# An antibody Fv against a PadR transcription regulator

The starting design is an antibody Fv whose heavy and light loops sit over a short loop and the neighbouring helices of its target, a transcription regulator PadR N-terminal domain-containing protein. Every structure here is predicted, and every verdict on binding is inferred from those models, not measured.

Target: MTEQMQVQLKKGALEMCVLALLARGESYAYEIASALSSGVGMGEGTIYPLMRRMQDDKLVETRLAESNSGPPRKYYRLTAAGRSAFAAQKREWRAFTTAVDTLLGER

Starting design: VH: QVQLVQSGAEVKKPGASVKVSCKAFGYTFTSYGLHWVRQAPGQGLEWVGWIDPYDGITNYAQKFQGRVTMTRDTSISTAYMELSRLRSDDTAVYYCARQLSIATPAMIWGQGTMVTVSS VL: DIQMTQSPSSVSASVGDRVTIACRASESVIIFLNWYQQRPGKAPQLLIYAISKLGSGVPSRFSGSGSGTDFTLTINSLQPEDFATYYCQQDDVESWTFGGGTKLEIK

Modelled complex:
């Protein structure tokens, strides 16, 4: 598998991964980016623009929290639409990965 | 100060209902799921159910389906668990607990509410 | 539904001993396996989250490991305050499953 092909496969699931992390509770963008970087191997340059698009798509919303040592930090949390999108995307992903695994001879 | 404060102990007769409250302080109540867990005297932890305070959607353990109702009032940051048709083996301490997120490596439990069911 | 089986159900040990507690899941647990300590009359307290990460303020003599269906909690050099009951827990956001508990008693 080429490096570019690996990146393309990971990008196809990143929105769902952000939704999954936020289903556990609100979080800072930094923590989301760190979890995705260590877990899925995607760089910060991909994750922050994705977060902005998800906010523009109304899947997530933000609030500002005061910081003792710098500018206020943004918390992200799921909207109602984000919760619905996560449920739908998880179902679609399971169906897709099952079909792919069947064709590859893994099931 | 992040904390969950529960209502006081209850003594009930078999067949009655009990409603336990859990008030959240120091965090955004609607941003985290809330679980209810019970523990009978001398026994282990038993999950009862979960509520998403954002929209009120619930999931109950199979054992409690049809007897438990979980609700919340977002205006006062308070969750409720109501258990009906009580029997003596419902005697337990009932805890509320907040869902652990990637941002908060500390678990938040209420202090527990003792519910005693005796004839 | 996932079932969690802990072993042993109880163990007697002395201060300074090393103790290992096992937890087996009926289905594969990917990331979110937690361990709790509970002292008599108190609410449970988080020890380990996400299989191996120490909770806030937890001493380094506690460690967690495992993958798939088999997980362990290890306590090195037992201290008097470690005599308590320990629970493993699978955390699926909308549902929790606890192991049956392991009571650690002073010999």

Numbering is sequential along each chain. Antibody residues are marked heavy or light; unmarked residues are the target's.

Arg24 forms a salt bridge with light Asp91 and lies against heavy Gln99, light Phe32 and light Val93. Heavy Tyr32 and heavy Ser101 cover Gly25, while heavy Ile102 nestles among Leu21, Ser27, Glu31 and Ile32. To one side, heavy Asp52 and heavy Tyr54 meet Arg83.

## Heavy Tyr54→Phe, heavy Asp55→Phe, light Val93→Ile

Heavy Tyr54 touches Thr79, Ala80 and Arg83, hydrogen-bonding to the Ala80 backbone. Heavy Asp55 grazes Arg83, and light Val93 meets Ala23 and Arg24. The mutant is predicted to bind more tightly and becomes the current lead. Both phenylalanines lie against Arg83, and the isoleucine adds Ala20 and Phe86. Broader nonpolar packing probably outweighs the lost hydrogen bond, though no single mutation can take credit.

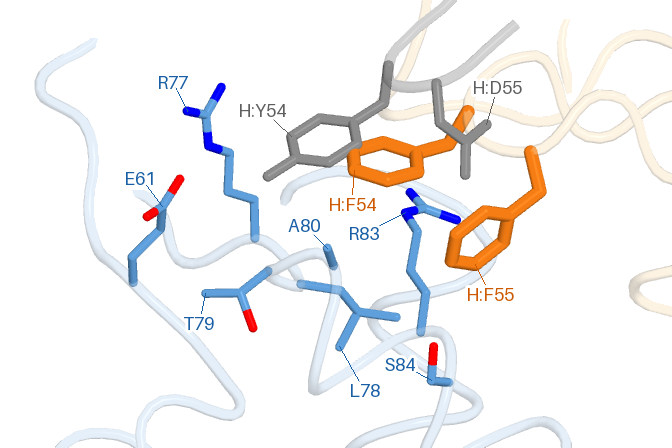
Heavy Tyr54→Phe and Asp55→Phe near Ala80 and Arg83, with old side chains gray, new ones orange and target residues blue. Dashes in these pictures mark polar contacts in a single prediction; only those that persist from model to model count as bonds in the text.

## Heavy Tyr32→His, heavy Ala103→Ile

Heavy Tyr32 covers Gly25 and Glu26; heavy Ala103 touches Ser27 and Tyr28. This pair is far inferior by the score. The antibody shifts: the histidine has no stable contact, the isoleucine meets Glu31, and heavy Phe54 leaves Ala80 and Arg83. Lost aromatic packing or added bulk could be responsible.

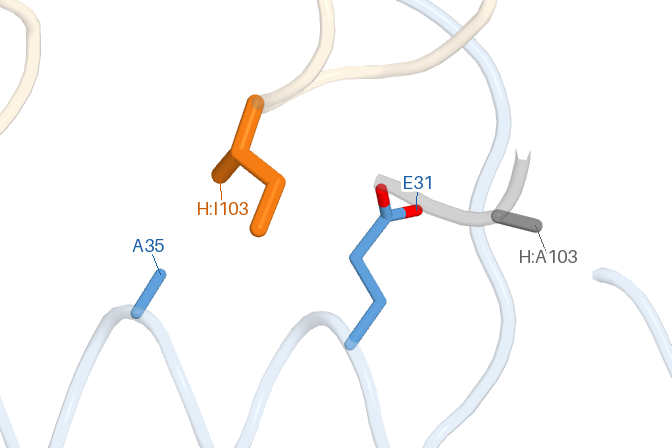
Heavy Ala103→Ile near Glu31 and Ala35.

## Heavy Ser101→Val, light Ile93→Glu

Heavy Ser101 touches Gly25 and hydrogen-bonds to the Glu26 backbone; light Ile93 contacts Ala20, Ala23, Arg24 and Phe86. A weaker binder is expected. Valine packs against Arg24 and Gly25 without that bond, while glutamate pairs with Lys90 but leaves Ala20 and Arg24. The new salt bridge apparently cannot repay these losses.

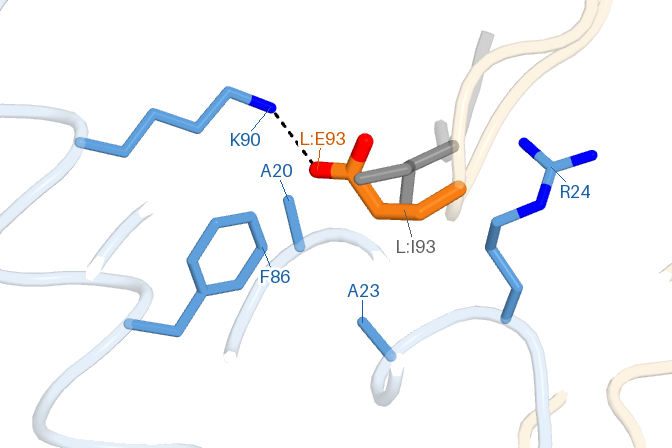
Light Ile93→Glu near Ala23, Phe86 and Lys90.

## Heavy Ser101→Ala, light Asp91→Thr

The serine bonds to Glu26, and light Asp91 holds Arg24 through both charge and backbone. These mutations are predicted to destabilize the complex. Alanine keeps only Gly25, and threonine replaces the salt bridge with a neutral hydrogen bond, so both sites plausibly lose polar attraction.

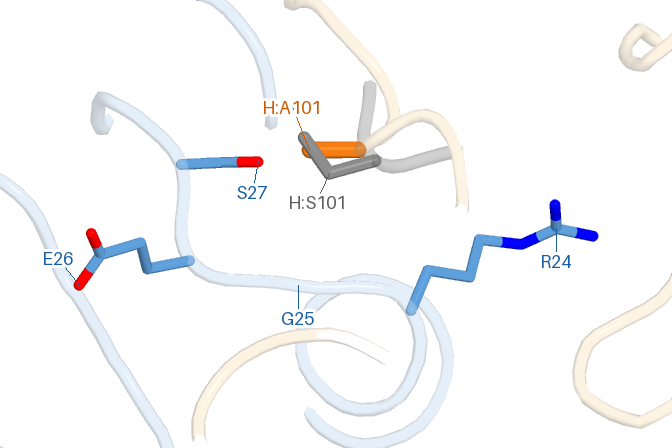
Heavy Ser101→Ala beside Gly25 and Glu26.

## Heavy Leu100→Asp, light Phe32→Trp

Heavy Leu100 only brushes Arg24, whereas light Phe32 rests on Leu21 and Arg24. Much weaker binding is predicted, and no reliable placement emerges. The charge may disturb the heavy loop, or the larger ring may not fit.

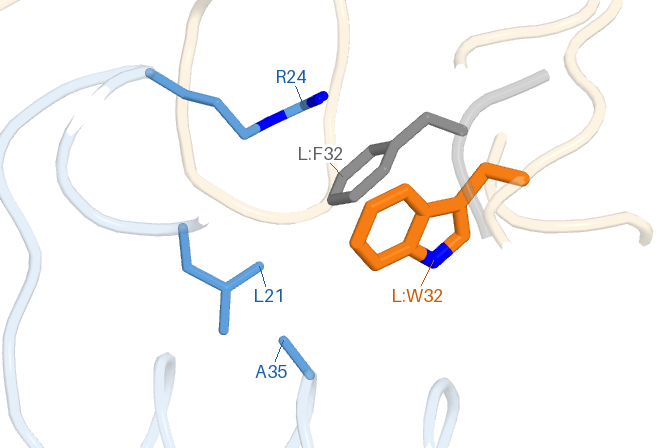
Light Phe32→Trp near Leu21, Arg24 and Ala35.

## Heavy Phe55→Leu, light Asp91→Glu

Heavy Phe55 lies against Arg83, and light Asp91 grips Arg24. By the score, the mutant is inferior. Leucine still reaches Arg83 and glutamate keeps the salt bridge, but Arg24 loses that residue's backbone hydrogen bond and its contact with light Ile93. This suggests that the acid's length matters alongside its charge, although losing the ring may also cost something.

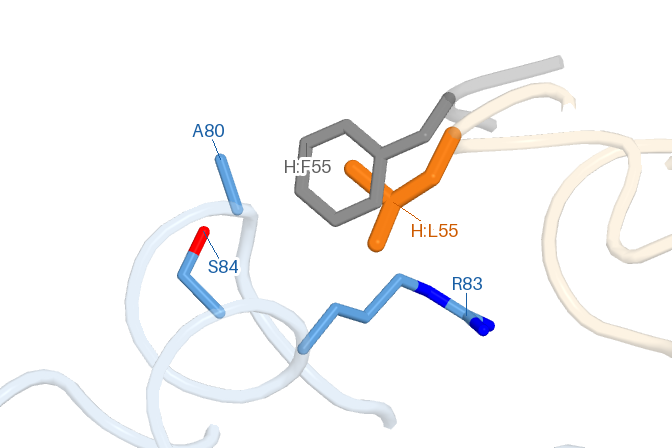
Heavy Phe55→Leu near Ala80, Arg83 and Ser84.

## Heavy Leu100→Gln, light Ile31→Ser, light Asp91→Trp

Heavy Leu100 skims Arg24, light Ile31 touches Gly39, and light Asp91 pairs with Arg24. The combination is expected to be a far weaker binder. Its position on the target is uncertain; replacing the arginine's acidic partner with a bulky ring is one likely cause.

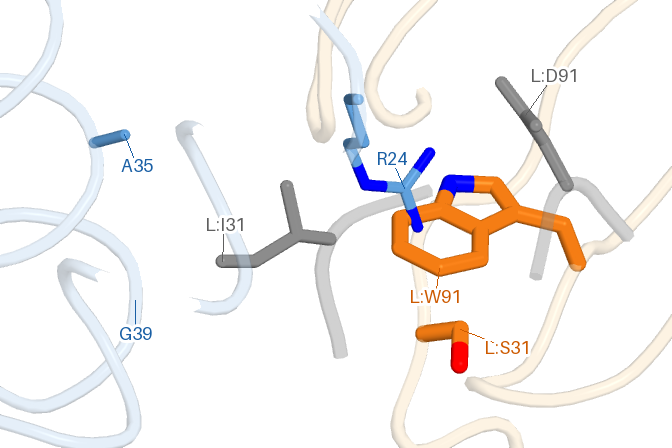
Light Asp91→Trp and Ile31→Ser with Arg24, Ala35 and Gly39.

## Heavy Ser31→Glu, light Ile30→Gln, light Lys53→Phe

Heavy Ser31 touches Glu26 and bonds through its backbone to Arg83. Light Ile30 meets Gly39, and light Lys53 grazes Glu31. Together the mutations are predicted to destabilize the complex severely, leaving no trustworthy pose. Repulsion between the new glutamate and Glu26 is possible, but the three effects cannot be separated.

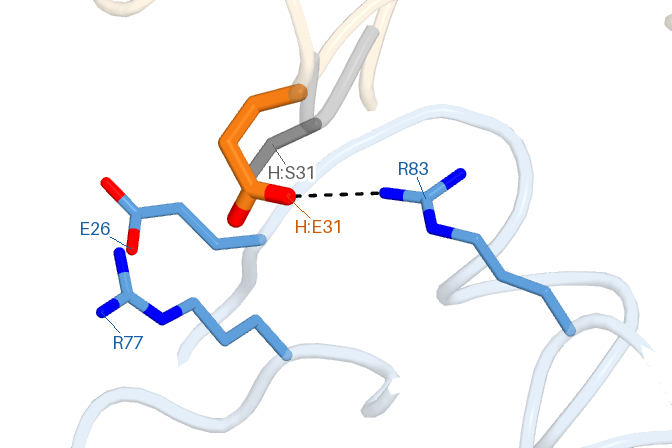
Heavy Ser31→Glu near Glu26, Arg77 and Arg83.

## Heavy Ser31→Asp, heavy Thr104→Glu

Heavy Ser31 again starts against Glu26 and Arg83, while heavy Thr104 makes no lasting contact. Superior by the score, this mutant becomes the current lead. Aspartate keeps the backbone bond and forms salt bridges with Arg77 and Arg83, although heavy Asp52 loses its own bridge and heavy Ser101 its bond to Glu26. The glutamate finds no steady partner, making the aspartate the likelier, though unproven, contributor. The previous mutant's acid may have been too long, or undone by its companions.

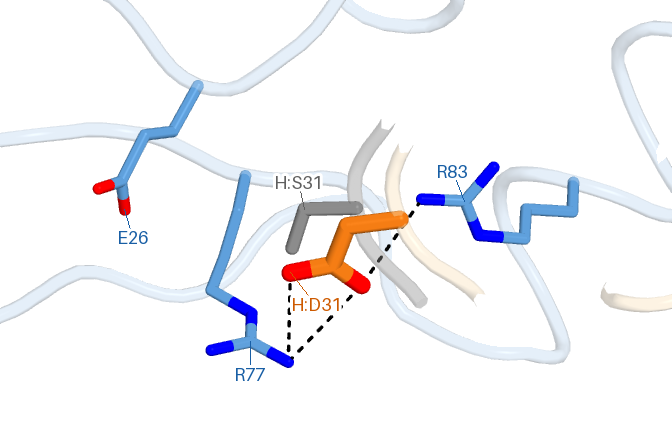
Heavy Ser31→Asp near Glu26, Arg77 and Arg83.

## Heavy Phe54→Glu, heavy Ile102→Asn, heavy Glu104→His

Heavy Phe54 covers Ala80 and Arg83, heavy Ile102 occupies the patch around Leu21 and Ile32, and heavy Glu104 has no regular partner. The mutant is predicted to bind far more weakly and cannot be placed with confidence. Making two hydrophobic contacts polar probably removes important packing.

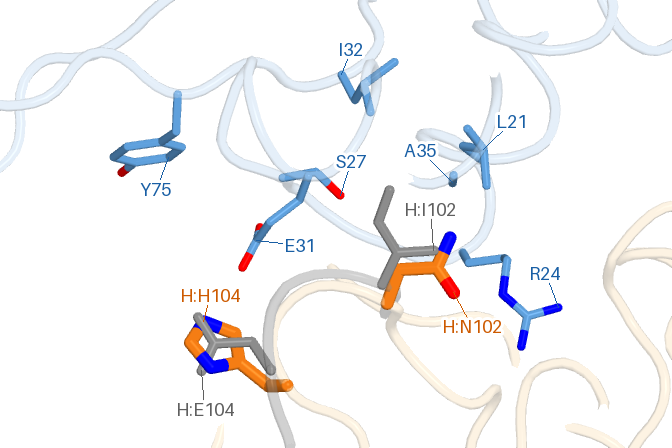
Heavy Ile102→Asn and Glu104→His with Leu21, Glu31 and Ile32.

## Heavy Gln99→Tyr, heavy Ser101→Tyr, light Phe32→Gln

Heavy Gln99 contacts Arg24, heavy Ser101 contacts Gly25, and light Phe32 spans Leu21 and Arg24. The result is greatly inferior by the score, with no dependable pose. Two tyrosines may crowd the target loop while glutamine removes an aromatic surface.

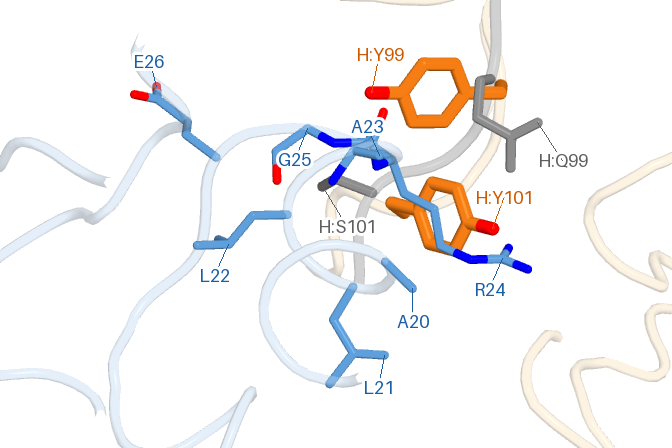
Heavy Ser101→Tyr and Gln99→Tyr with Arg24, Gly25 and Glu26.

## Heavy Thr28→Ile, heavy Tyr32→Thr, light Phe32→Glu

Heavy Thr28 brushes Arg77, heavy Tyr32 covers Arg24 and Gly25, and light Phe32 meets Leu21 and Arg24. A much weaker binder is expected. Glutamate gains a salt bridge to Arg24, but threonine and isoleucine make little contact. The pose shifts, taking heavy Asp31 away from Arg83 and close to the like-charged Glu26. Extra charge seems a poor substitute for the two rings.

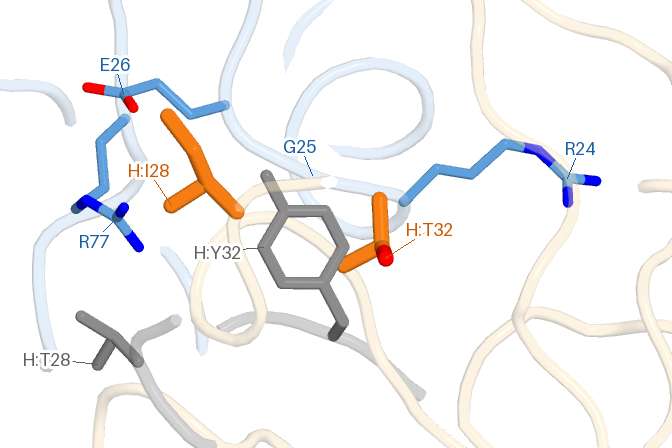
Heavy Tyr32→Thr and Thr28→Ile with Arg24, Gly25 and Arg77.

## Heavy Thr30→Asp, light Glu94→Asp

Heavy Thr30 grazes Arg83, and light Glu94 forms a salt bridge with Lys90. Predicted binding is essentially unchanged, so the current lead stays. Each aspartate only just reaches the same partner, suggesting that the Lys90 bridge contributes little.

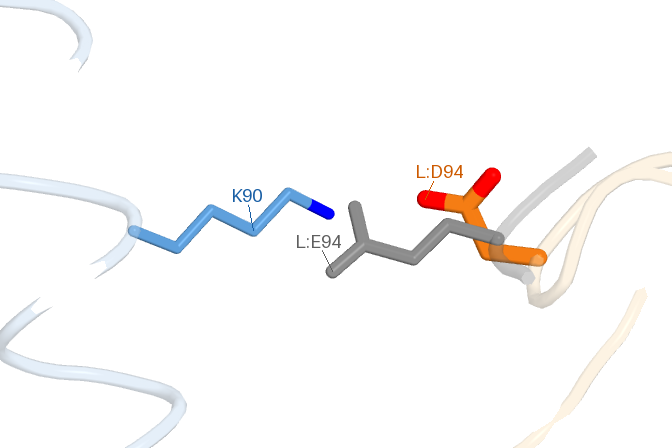
Light Glu94→Asp beside Lys90.

## Heavy Tyr32→His, heavy Leu100→Val

Heavy Tyr32 rests on Arg24 and Gly25, while heavy Leu100 skims Arg24. The pair is predicted to destabilize the complex greatly. Both replacements merely graze Arg24. Lost tyrosine packing is the visible explanation, though valine could also alter the loop's shape.

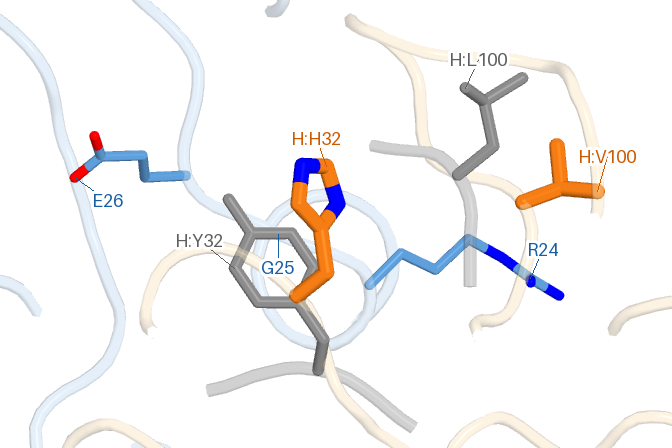
Heavy Tyr32→His and Leu100→Val near Arg24 and Gly25.

## Heavy Tyr32→Asn, heavy Leu100→Glu

Here the tyrosine over Arg24 and Gly25 becomes an amide, and the leucine bordering Arg24 an acid. Binding is predicted to be far weaker, and no convincing pose is found. Again, lost aromatic cover or a disturbed loop may be to blame.

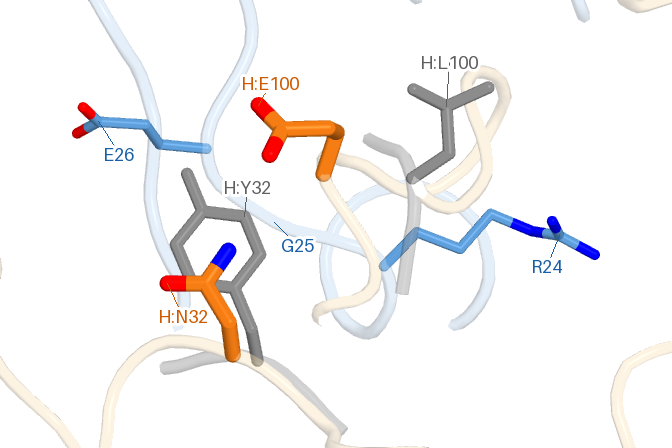
Heavy Tyr32→Asn and Leu100→Glu with Arg24 and Gly25.

## Heavy Pro105→Ala, light Ile30→Leu

Heavy Pro105 has no consistent target contact, and light Ile30 touches Gly39. These mutations are predicted to stabilize the complex, and both enter the current lead. Leucine still meets Gly39 and alanine gains no partner, while light Ile31 loses Gly39 and light Phe32 loses Leu21. The contacts do not explain the gain.

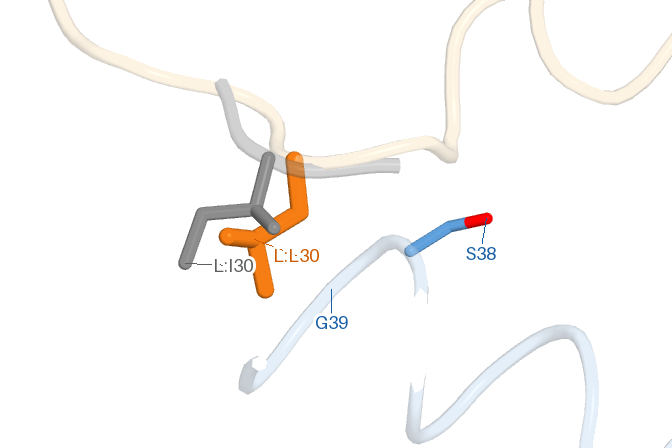
Light Ile30→Leu beside Ser38 and Gly39.

## Heavy Leu100→Tyr, light Phe32→Gln, light Ile93→Gln

Heavy Leu100 brushes Arg24, light Phe32 lies against it, and light Ile93 contacts Ala20, Arg24 and Phe86. The mutant is far inferior by the score and has no reliable placement. The glutamines probably strip nonpolar packing from around Arg24, and tyrosine may strain the heavy loop.

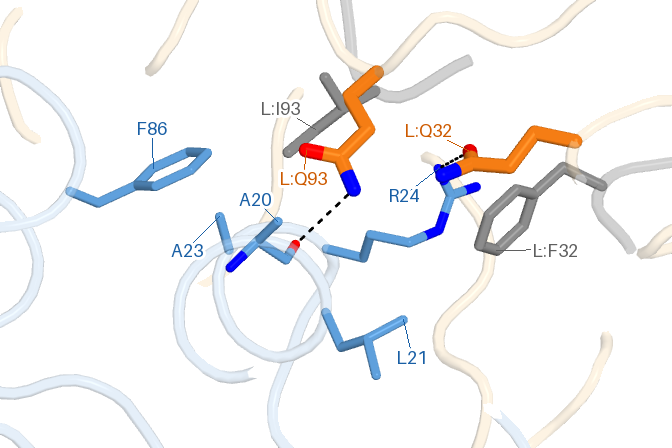
Light Ile93→Gln and Phe32→Gln with Ala20, Arg24 and Phe86.

## The final design and what the target wants

The best design carries heavy Ser31→Asp, Tyr54→Phe, Asp55→Phe, Thr104→Glu and Pro105→Ala, with light Ile30→Leu and Val93→Ile. It is expected to be a much stronger binder than the start, and its modelled interface is moderately confident.

Final design: VH: QVQLVQSGAEVKKPGASVKVSCKAFGYTFTDYGLHWVRQAPGQGLEWVGWIDPFFGITNYAQKFQGRVTMTRDTSISTAYMELSRLRSDDTAVYYCARQLSIAEAAMIWGQGTMVTVSS VL: DIQMTQSPSSVSASVGDRVTIACRASESVLIFLNWYQQRPGKAPQLLIYAISKLGSGVPSRFSGSGSGTDFTLTINSLQPEDFATYYCQQDDIESWTFGGGTKLEIK

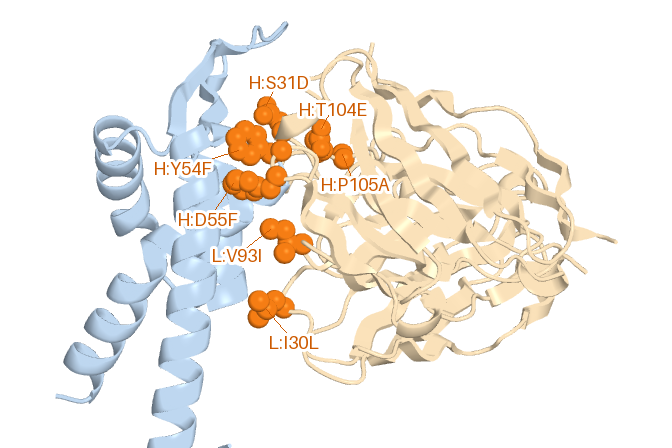
The final complex, with the target pale blue, the antibody pale orange and side chains that differ from the start as orange spheres.

The predictions favor enclosing Arg24 with a short acid at light 91, tyrosine at heavy 32, phenylalanine at light 32 and isoleucine at light 93. Nearby, they favor a small hydrogen-bonding serine at heavy 101 and a hydrophobic isoleucine at heavy 102. Around Arg83, they prefer phenylalanines at heavy 54 and 55, plus an aspartate at heavy 31 that also reaches Arg77.

They disfavor making the hydrophobic contacts polar, adding bulk around Arg24 and Gly25, and trading packing for another salt bridge. Heavy Leu100 also seems worth keeping despite its slight contact, since every mutant replacing it is far inferior by the score. Because the mutations always come in groups, each preference for a single position remains an inference.